The target is an archaeal AbiEi antitoxin C-terminal domain-containing protein: MKIKEWIKFFKQHNNKKIFSFSDLLQLTTYNRQTLYVELNRLTKQGIINRITREWYENPFNPPTKEEIAMILRYPCYLSMEYALSKHGILSQTVYTLTLVTTKTPYTYKTRNTTYEYHQIKKEFFWGYNKKDDILIAEPEKALIDLIHIRYRSKNREEKLFSLTRDLYIEELNHEKLYKYAKKINKRIGKLVEMITHSPLSKT

The starting design is an 80-residue minibinder: DPDERAYADAEQAGRNVVEEGTAETIETLKAILDPFIEDGEVPELEAHIEKTEDPKVREALKVVFEEHKAEMAAEEAAQQ

In silico complex, binder last:
Amino acid sequence: MKIKEWIKFFKQHNNKKIFSFSDLLQLTTYNRQTLYVELNRLTKQGIINRITREWYENPFNPPTKEEIAMILRYPCYLSMEYALSKHGILSQTVYTLTLVTTKTPYTYKTRNTTYEYHQIKKEFFWGYNKKDDILIAEPEKALIDLIHIRYRSKNREEKLFSLTRDLYIEELNHEKLYKYAKKINKRIGKLVEMITHSPLSKT
Amino acid sequence: DPDERAYADAEQAGRNVVEEGTAETIETLKAILDPFIEDGEVPELEAHIEKTEDPKVREALKVVFEEHKAEMAAEEAAQQ
């Protein structure tokens, strides 16, 4: 297919933001061997963007990085540092998309974006909302996931307290925060009590 | 790993290189290998190449893979 014909193809499918290799195989008349050559050529020429080995953006209706995050390692939701920053609870901007998943952990490093998927047990896979097909943890659950995944061990407590200087913990619902922590385990509940009574959480 | 089809396609392209040996078959194999190199999955791909049972196909995969890595590195250097 010539470049002009590929442009017409992507415009005709402008309702679809992301194509898998299999999607393109079904929507074209190419066999797999030829499709690999075509997609590599289009990517090298900058006509399309390859997200990962399997996924390609529609140049005429590109996905957001949050939309990409929803497909790379499903089931998942945005959580931890990214969700805390998105909710205005973490004072710094977070460029890495942090997610939790019930699948094995993995990190996708694309050209402009890093997607970190952290494994959590199915019984702890809750406390998120859906908006525009994006799954994101509630502010309280994002903090619980962060503590559970990065700060559970005793040798991490001082780093957790240092992190609380960058958190607007007073803006969280503390009753909800304790309730969620107890659903995980007693250790997380104790850590939440310590950080909500810490004098370092303000400023 | 959801990419078993891509590994199977690479192996089949390697068989085509052994059987035909044309520039077209080599270009096809390079096009399959290119995303693995770009995504930084070189050790994973090397591990799959080593699992290839047919030694002629395994060698063809290794040779073309190393050649394409060198080509991509040269292309990257030219973009300074």

The target site combines a helix carrying Arg32, Gln33, Tyr36, Val37, Asn40 and Lys44 with a loop carrying Arg50, Thr52 and Arg53. The binder meets this positively charged surface mainly through its first two helices.

All structures and effects described here are computed, not measured. Each round makes replacements in the incumbent, the best binder so far.

Round 1. What does changing glutamate 38 to aspartate, in helix 2, do?

Prediction: The replacement is neutral, and the incumbent stays. Both side chains form a salt bridge with target Arg50, so the shorter acid appears to reach well enough.

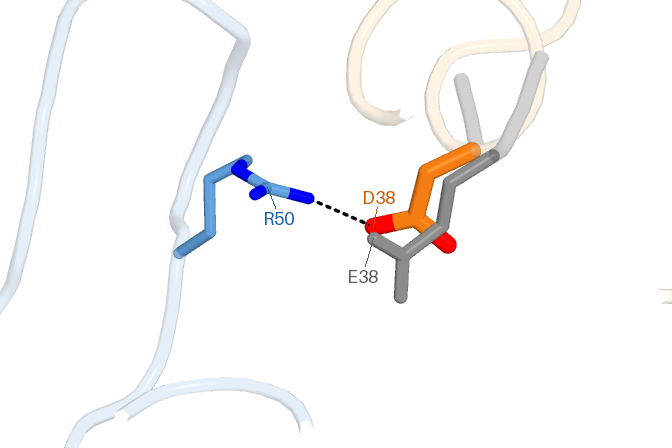
Glutamate 38 to aspartate beside target Arg50, with the old side chain gray, the new one orange and the target blue. Throughout, dashed lines are the polar contacts of just the one model drawn; some don't hold up in repeat predictions, and the text doesn't count them.

Round 2. How does phenylalanine 36 to asparagine, in helix 2, fare?

Prediction: It scores below the incumbent. Phe36 lies against target Arg53, whereas the variant cannot be placed reliably. A small polar amide may be a poor substitute for that nonpolar surface.

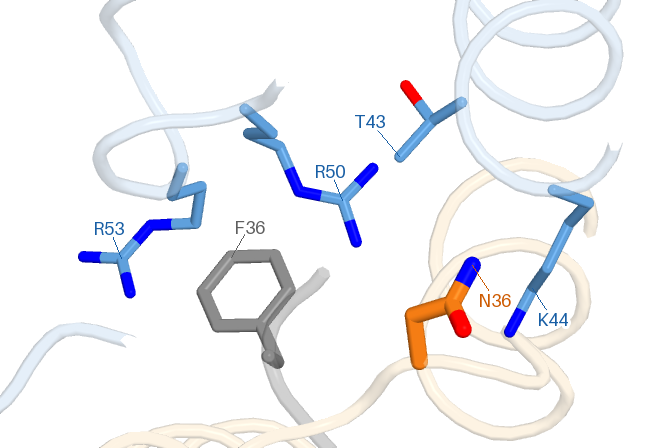
Phenylalanine 36 to asparagine, overlaid on the incumbent's pose, with target Thr43, Lys44, Arg50 and Arg53.

Round 3. What about glutamate 41 to tryptophan, in helix 3?

Prediction: Binding is expected to weaken greatly. Glu41 pairs with target Arg53, and with tryptophan the modelled arrangement becomes uncertain. The bulky, uncharged ring cannot form that salt bridge, a likely cause.

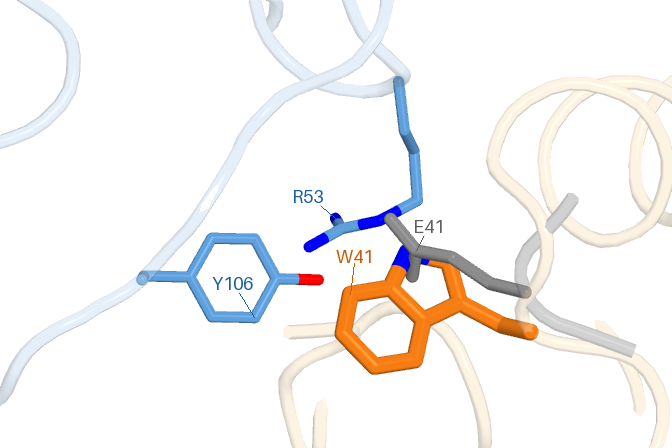
Glutamate 41 to tryptophan, with target Arg53 and Tyr106.

Round 4. What follows from arginine 5 to glutamate in helix 1, with valine 63 to lysine in helix 4?

Prediction: The pair scores above the incumbent and is carried forward. Arg5 presses a positive charge against target Arg32, while Glu5 forms a salt bridge with it. Position 63 makes no lasting target contact either way, so the charge reversal is the likelier explanation, though it is not tested alone.

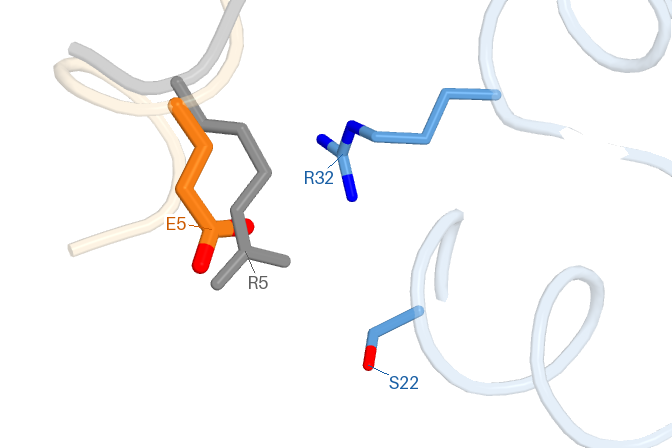
Arginine 5 to glutamate, with target Ser22 and Arg32.

Round 5. How do isoleucine 32 to alanine in helix 2 and glutamate 75 to tyrosine in helix 4 fare together?

Prediction: They are severely damaging. In the incumbent, Ile32 rests on target Tyr36 and Glu75 grazes target Lys44; the variant has no dependable placement. Lost hydrophobic packing, lost charge or both could be responsible.

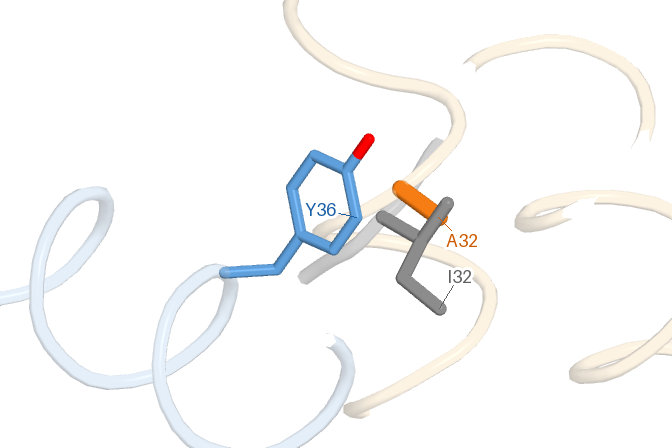
Isoleucine 32 to alanine, with target Tyr36.

Round 6. What does isoleucine 32 to glutamate do alone?

Prediction: Computed affinity is much lower. The binder's position is again uncertain. An acid replaces the hydrocarbon that meets target Tyr36, suggesting that this spot needs a nonpolar side chain despite the positive charges nearby.

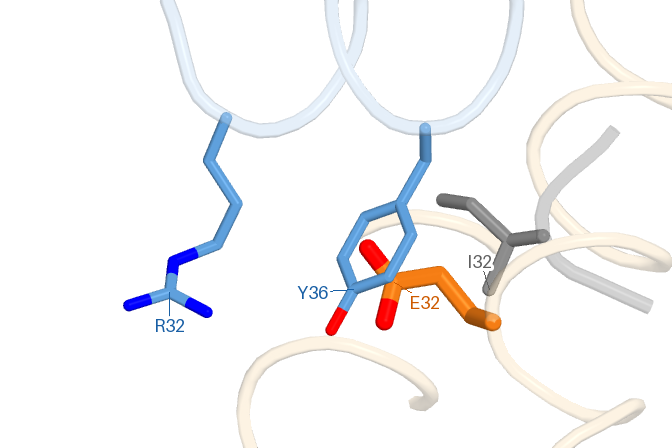
Isoleucine 32 to glutamate, with target Arg32 and Tyr36.

Round 7. What happens with phenylalanine 36 to methionine?

Prediction: The replacement is beneficial and joins the incumbent. Met36 touches target Arg53 more lightly than the ring does, and packing against that arginine shifts from binder Asp39 to Glu41. A flexible chain may let the arginine settle while keeping the nonpolar character that asparagine lacks.

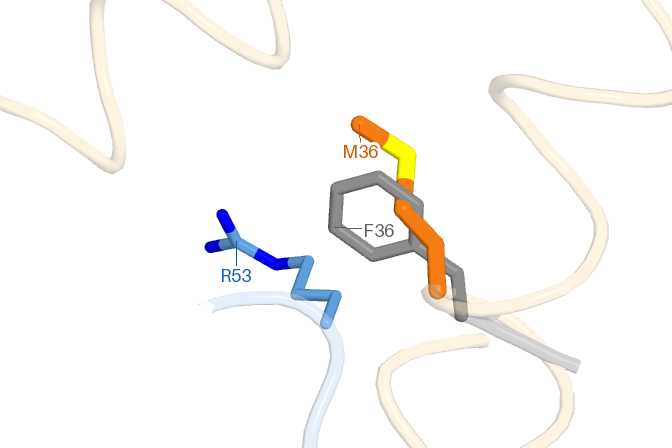
Phenylalanine 36 to methionine, with target Arg53.

Round 8. What about threonine 52 to valine, in a binder loop?

Prediction: It scores level with the incumbent and is not kept. Neither residue contacts the target consistently.

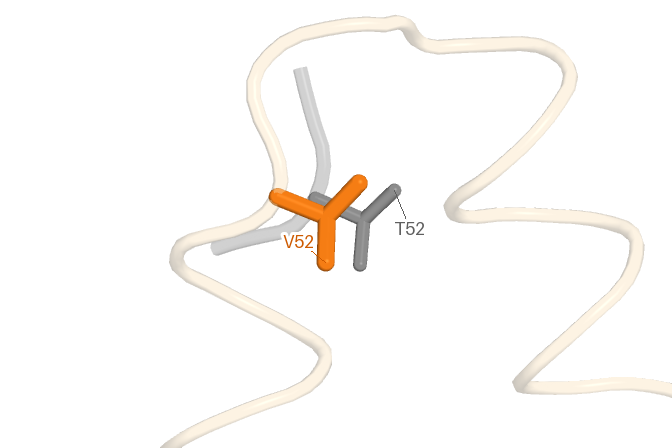
Binder threonine 52 to valine, with no target residue near enough to draw.

Round 9. What comes of alanine 6 to aspartate in helix 1, with glutamate 75 to glutamine?

Prediction: The pair scores far below the incumbent. Ala6 only brushes target Arg32, Tyr36 and Arg53, whereas Asp6 forms salt bridges with both arginines and a hydrogen bond with the tyrosine. Position 75 loses its charge but still grazes target Lys44. These attractive-looking contacts do not explain the drop, and neither replacement can be singled out.

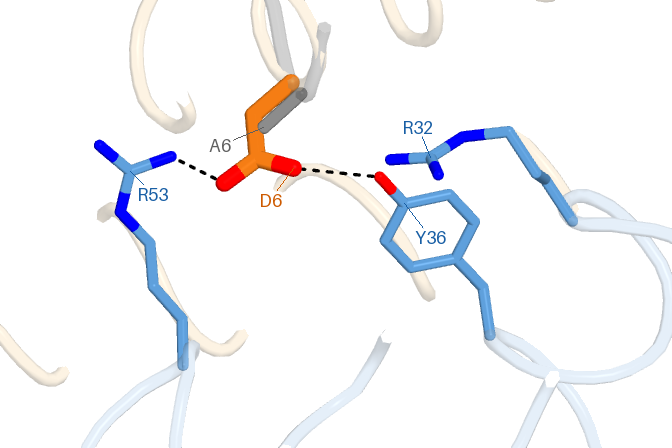
Alanine 6 to aspartate, with target Arg32, Tyr36 and Arg53.

Round 10. How does alanine 31 to leucine, in helix 2, fare?

Prediction: It is strongly deleterious. Ala31 nestles against target Tyr36, Val37 and Asn40, and leucine loses the tyrosine. Binder Thr28 also parts from target Val37, and binder Asp34 from target Asn40 and Lys44. The extra bulk probably wedges the helices apart.

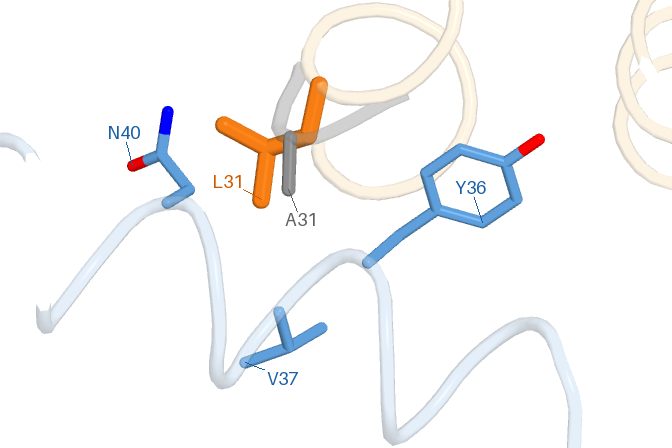
Alanine 31 to leucine, with target Tyr36, Val37 and Asn40.

Round 11. What does alanine 13 to histidine, in helix 1, do?

Prediction: Modelled affinity is far lower. Histidine presses on target Gln33, which alanine hardly reaches. Binder Glu5 gains packing against target Arg32, but binder Ala31 loses target Asn40, so the ring may disturb the seating of helix 2.

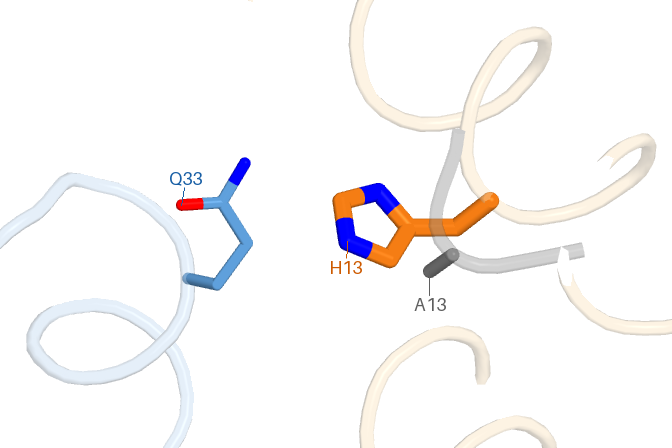
Alanine 13 to histidine, with target Gln33.

Round 12. And alanine 10 to valine, also in helix 1?

Prediction: It is expected to strengthen binding and enters the incumbent. Neither residue has a persistent target contact, but binder Met36 now lies more fully against target Arg53. The benefit may be indirect, through packing within the binder.

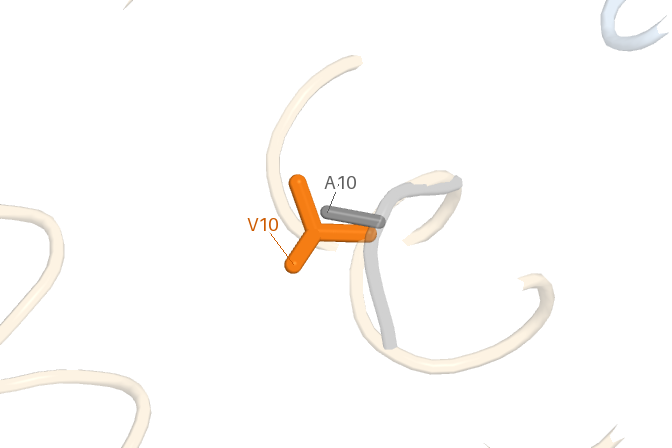
Alanine 10 to valine, with no target residue near enough to draw.

Round 13. What follows from glutamate 5 to arginine with alanine 6 to glutamine?

Prediction: The pair is neutral and is not adopted. Position 5 trades its salt bridge with target Arg32 for a close approach of like charges. Gln6 gains packing against target Tyr36 and Arg53 and hydrogen-bonds to the latter, while binder Asp3 swaps its Arg53 salt bridge for a backbone hydrogen bond. Gains and losses may cancel.

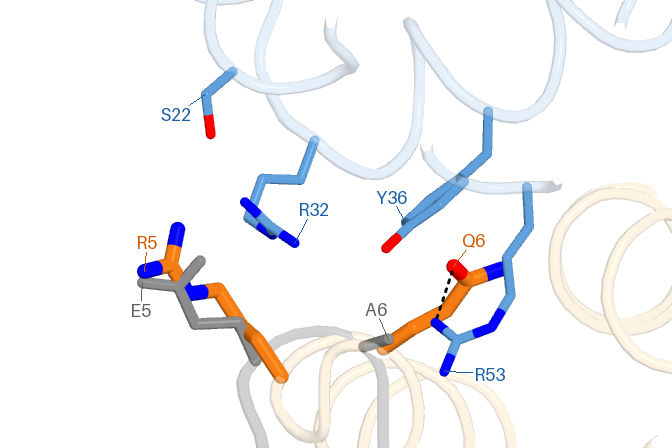
Alanine 6 to glutamine and glutamate 5 to arginine, with target Ser22, Arg32, Tyr36 and Arg53.

Round 14. What happens with aspartate 9 to threonine, in helix 1?

Prediction: It is tolerated without gain, so the incumbent stands. Threonine still rests on target Tyr36 but gives up the hydrogen bond to it and the salt bridge with target Arg32. Binder Ala31 also loses Tyr36. Binder Glu5 gains packing against Arg32, perhaps compensating.

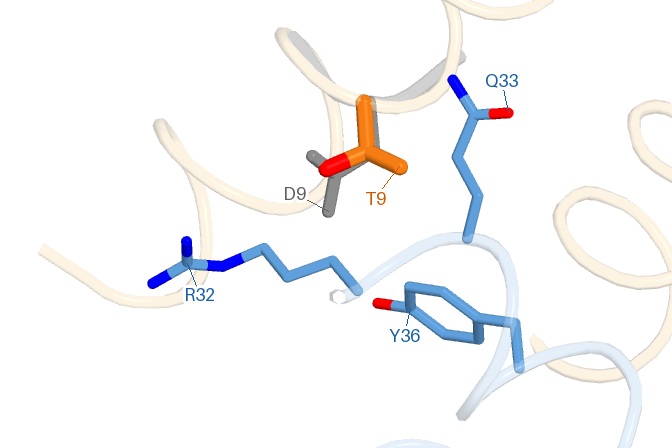
Aspartate 9 to threonine, with target Arg32, Gln33 and Tyr36.

Round 15. How does alanine 13 to isoleucine fare alongside aspartate 39 to tyrosine in helix 2?

Prediction: The pair scores below the incumbent. Ile13 adds packing against target Gln33. Asp39 touches target Thr52 and hydrogen-bonds to the Arg53 backbone; Tyr39 instead bonds to the target's Arg50 backbone and spreads over Arg50, Ile51 and Thr52. Either bulk at 13 or the rearranged loop contact could be the cost.

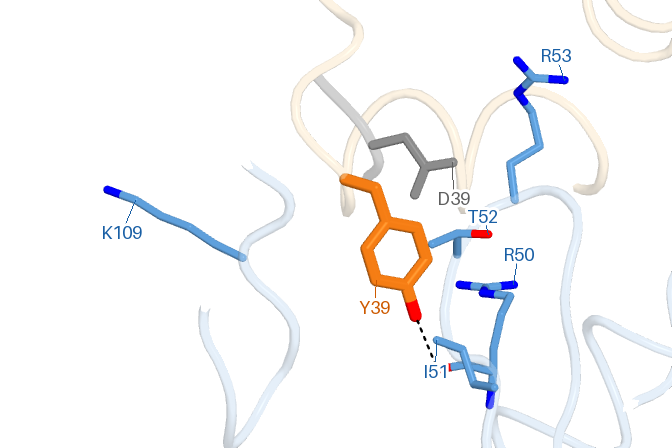
Aspartate 39 to tyrosine, with target Arg50, Ile51, Thr52, Arg53 and Lys109.

Round 16. What about glutamate 41 to phenylalanine?

Prediction: It is highly damaging. The salt bridge and packing with target Arg53 give way to a glancing contact with target Tyr106, although binder Ala6 now leans on Arg53. Together with the tryptophan result, this suggests that the site favors an acid over an aromatic ring.

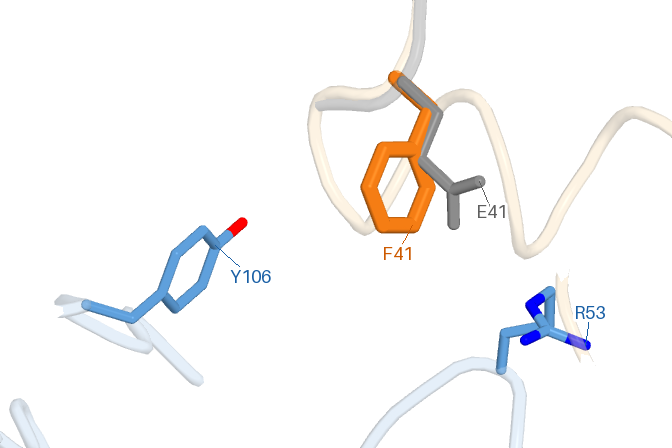
Glutamate 41 to phenylalanine, with target Arg53 and Tyr106.

Round 17. What does glutamate 67 to glutamine, in helix 4, do?

Prediction: Computed affinity is about unchanged, and the incumbent remains. Neither residue engages the target steadily, and a new contact between binder Pro2 and target Glu54 brings no evident benefit.

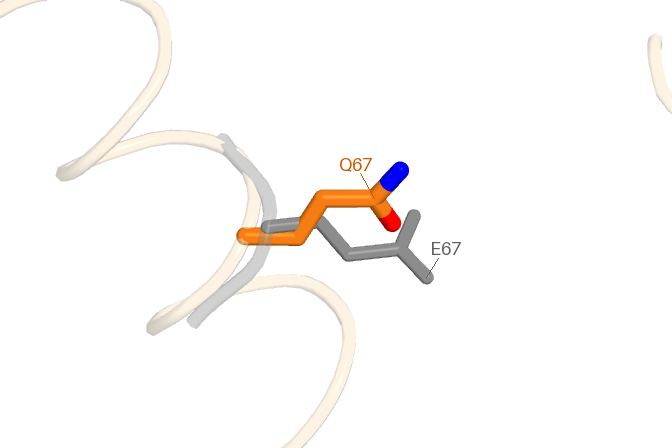
Glutamate 67 to glutamine, with no target residue near enough to draw.

Round 18. What comes of aspartate 34 to glutamate with proline 35 to alanine, both in helix 2?

Prediction: Together they are expected to weaken binding. Glu34 keeps the salt bridge with target Lys44 and hydrogen-bonds to target Asn40, and Ala35 still meets target Arg53, but both positions lose target Arg50. Binder Met36 and Glu41 also stop packing against Arg53. A looser fit to the loop is plausible, with neither replacement isolated.

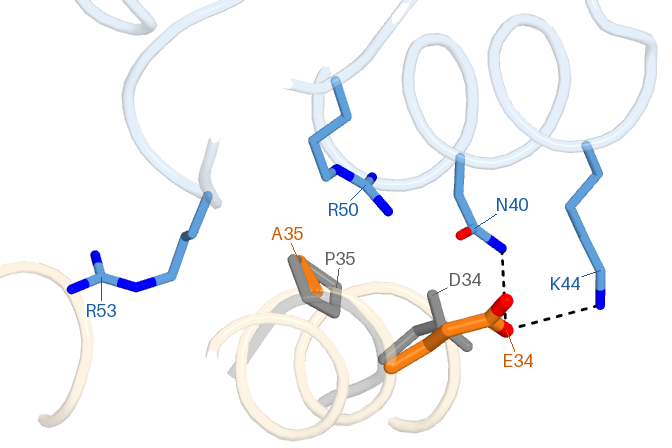
Aspartate 34 to glutamate and proline 35 to alanine, with target Asn40, Lys44, Arg50 and Arg53.

The best design is the incumbent from round 12, which scores far above the start and has a confidently predicted interface. It carries arginine 5 to glutamate, alanine 10 to valine, phenylalanine 36 to methionine and valine 63 to lysine.

Its sequence is: DPDEEAYADVEQAGRNVVEEGTAETIETLKAILDPMIEDGEVPELEAHIEKTEDPKVREALKKVFEEHKAEMAAEEAAQQ

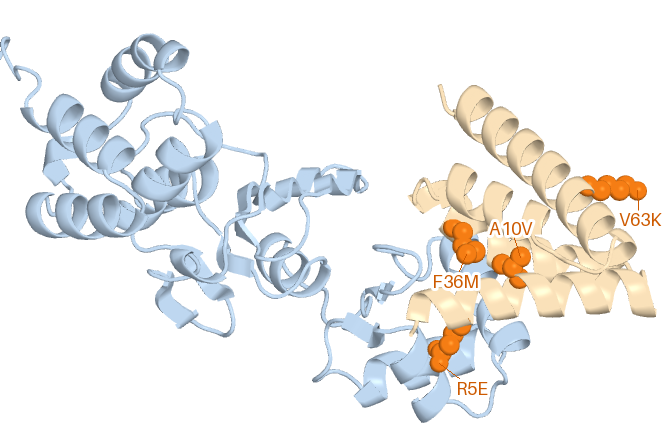
The whole final complex, with the target pale blue, the binder pale orange and side chains that differ from the start as orange spheres.

Against this target, the predictions favor a close-fitting nonpolar center surrounded by well-placed acids. In the center, binder Thr28, a small Ala31 and a hydrophobic Ile32 cover the target helix around Tyr36 and Val37. Binder Pro35 and a flexible, nonpolar Met36 meet target Arg53, and Val10 seems to help indirectly.

Among the binder's acids, Glu41 has the clearest support and, with Asp3, pairs with target Arg53. Glu5 and Asp9 face target Arg32, Asp34 bridges target Lys44 and Arg50, and Asp39 bonds to the target loop's backbone. Position 38 accepts either acid, and position 9 tolerates threonine.

The predictions argue against bulk at binder positions 13 and 31, an acid at 32, a small polar residue at 36 and aromatic rings at 41. Aspartate at 6, tyrosine at 39 and the replacements at 34, 35 and 75 are suspect, but are seen only in pairs. Added contacts are not enough in themselves: the favored designs keep helix 2 closely seated and preserve the contacts around target Arg53.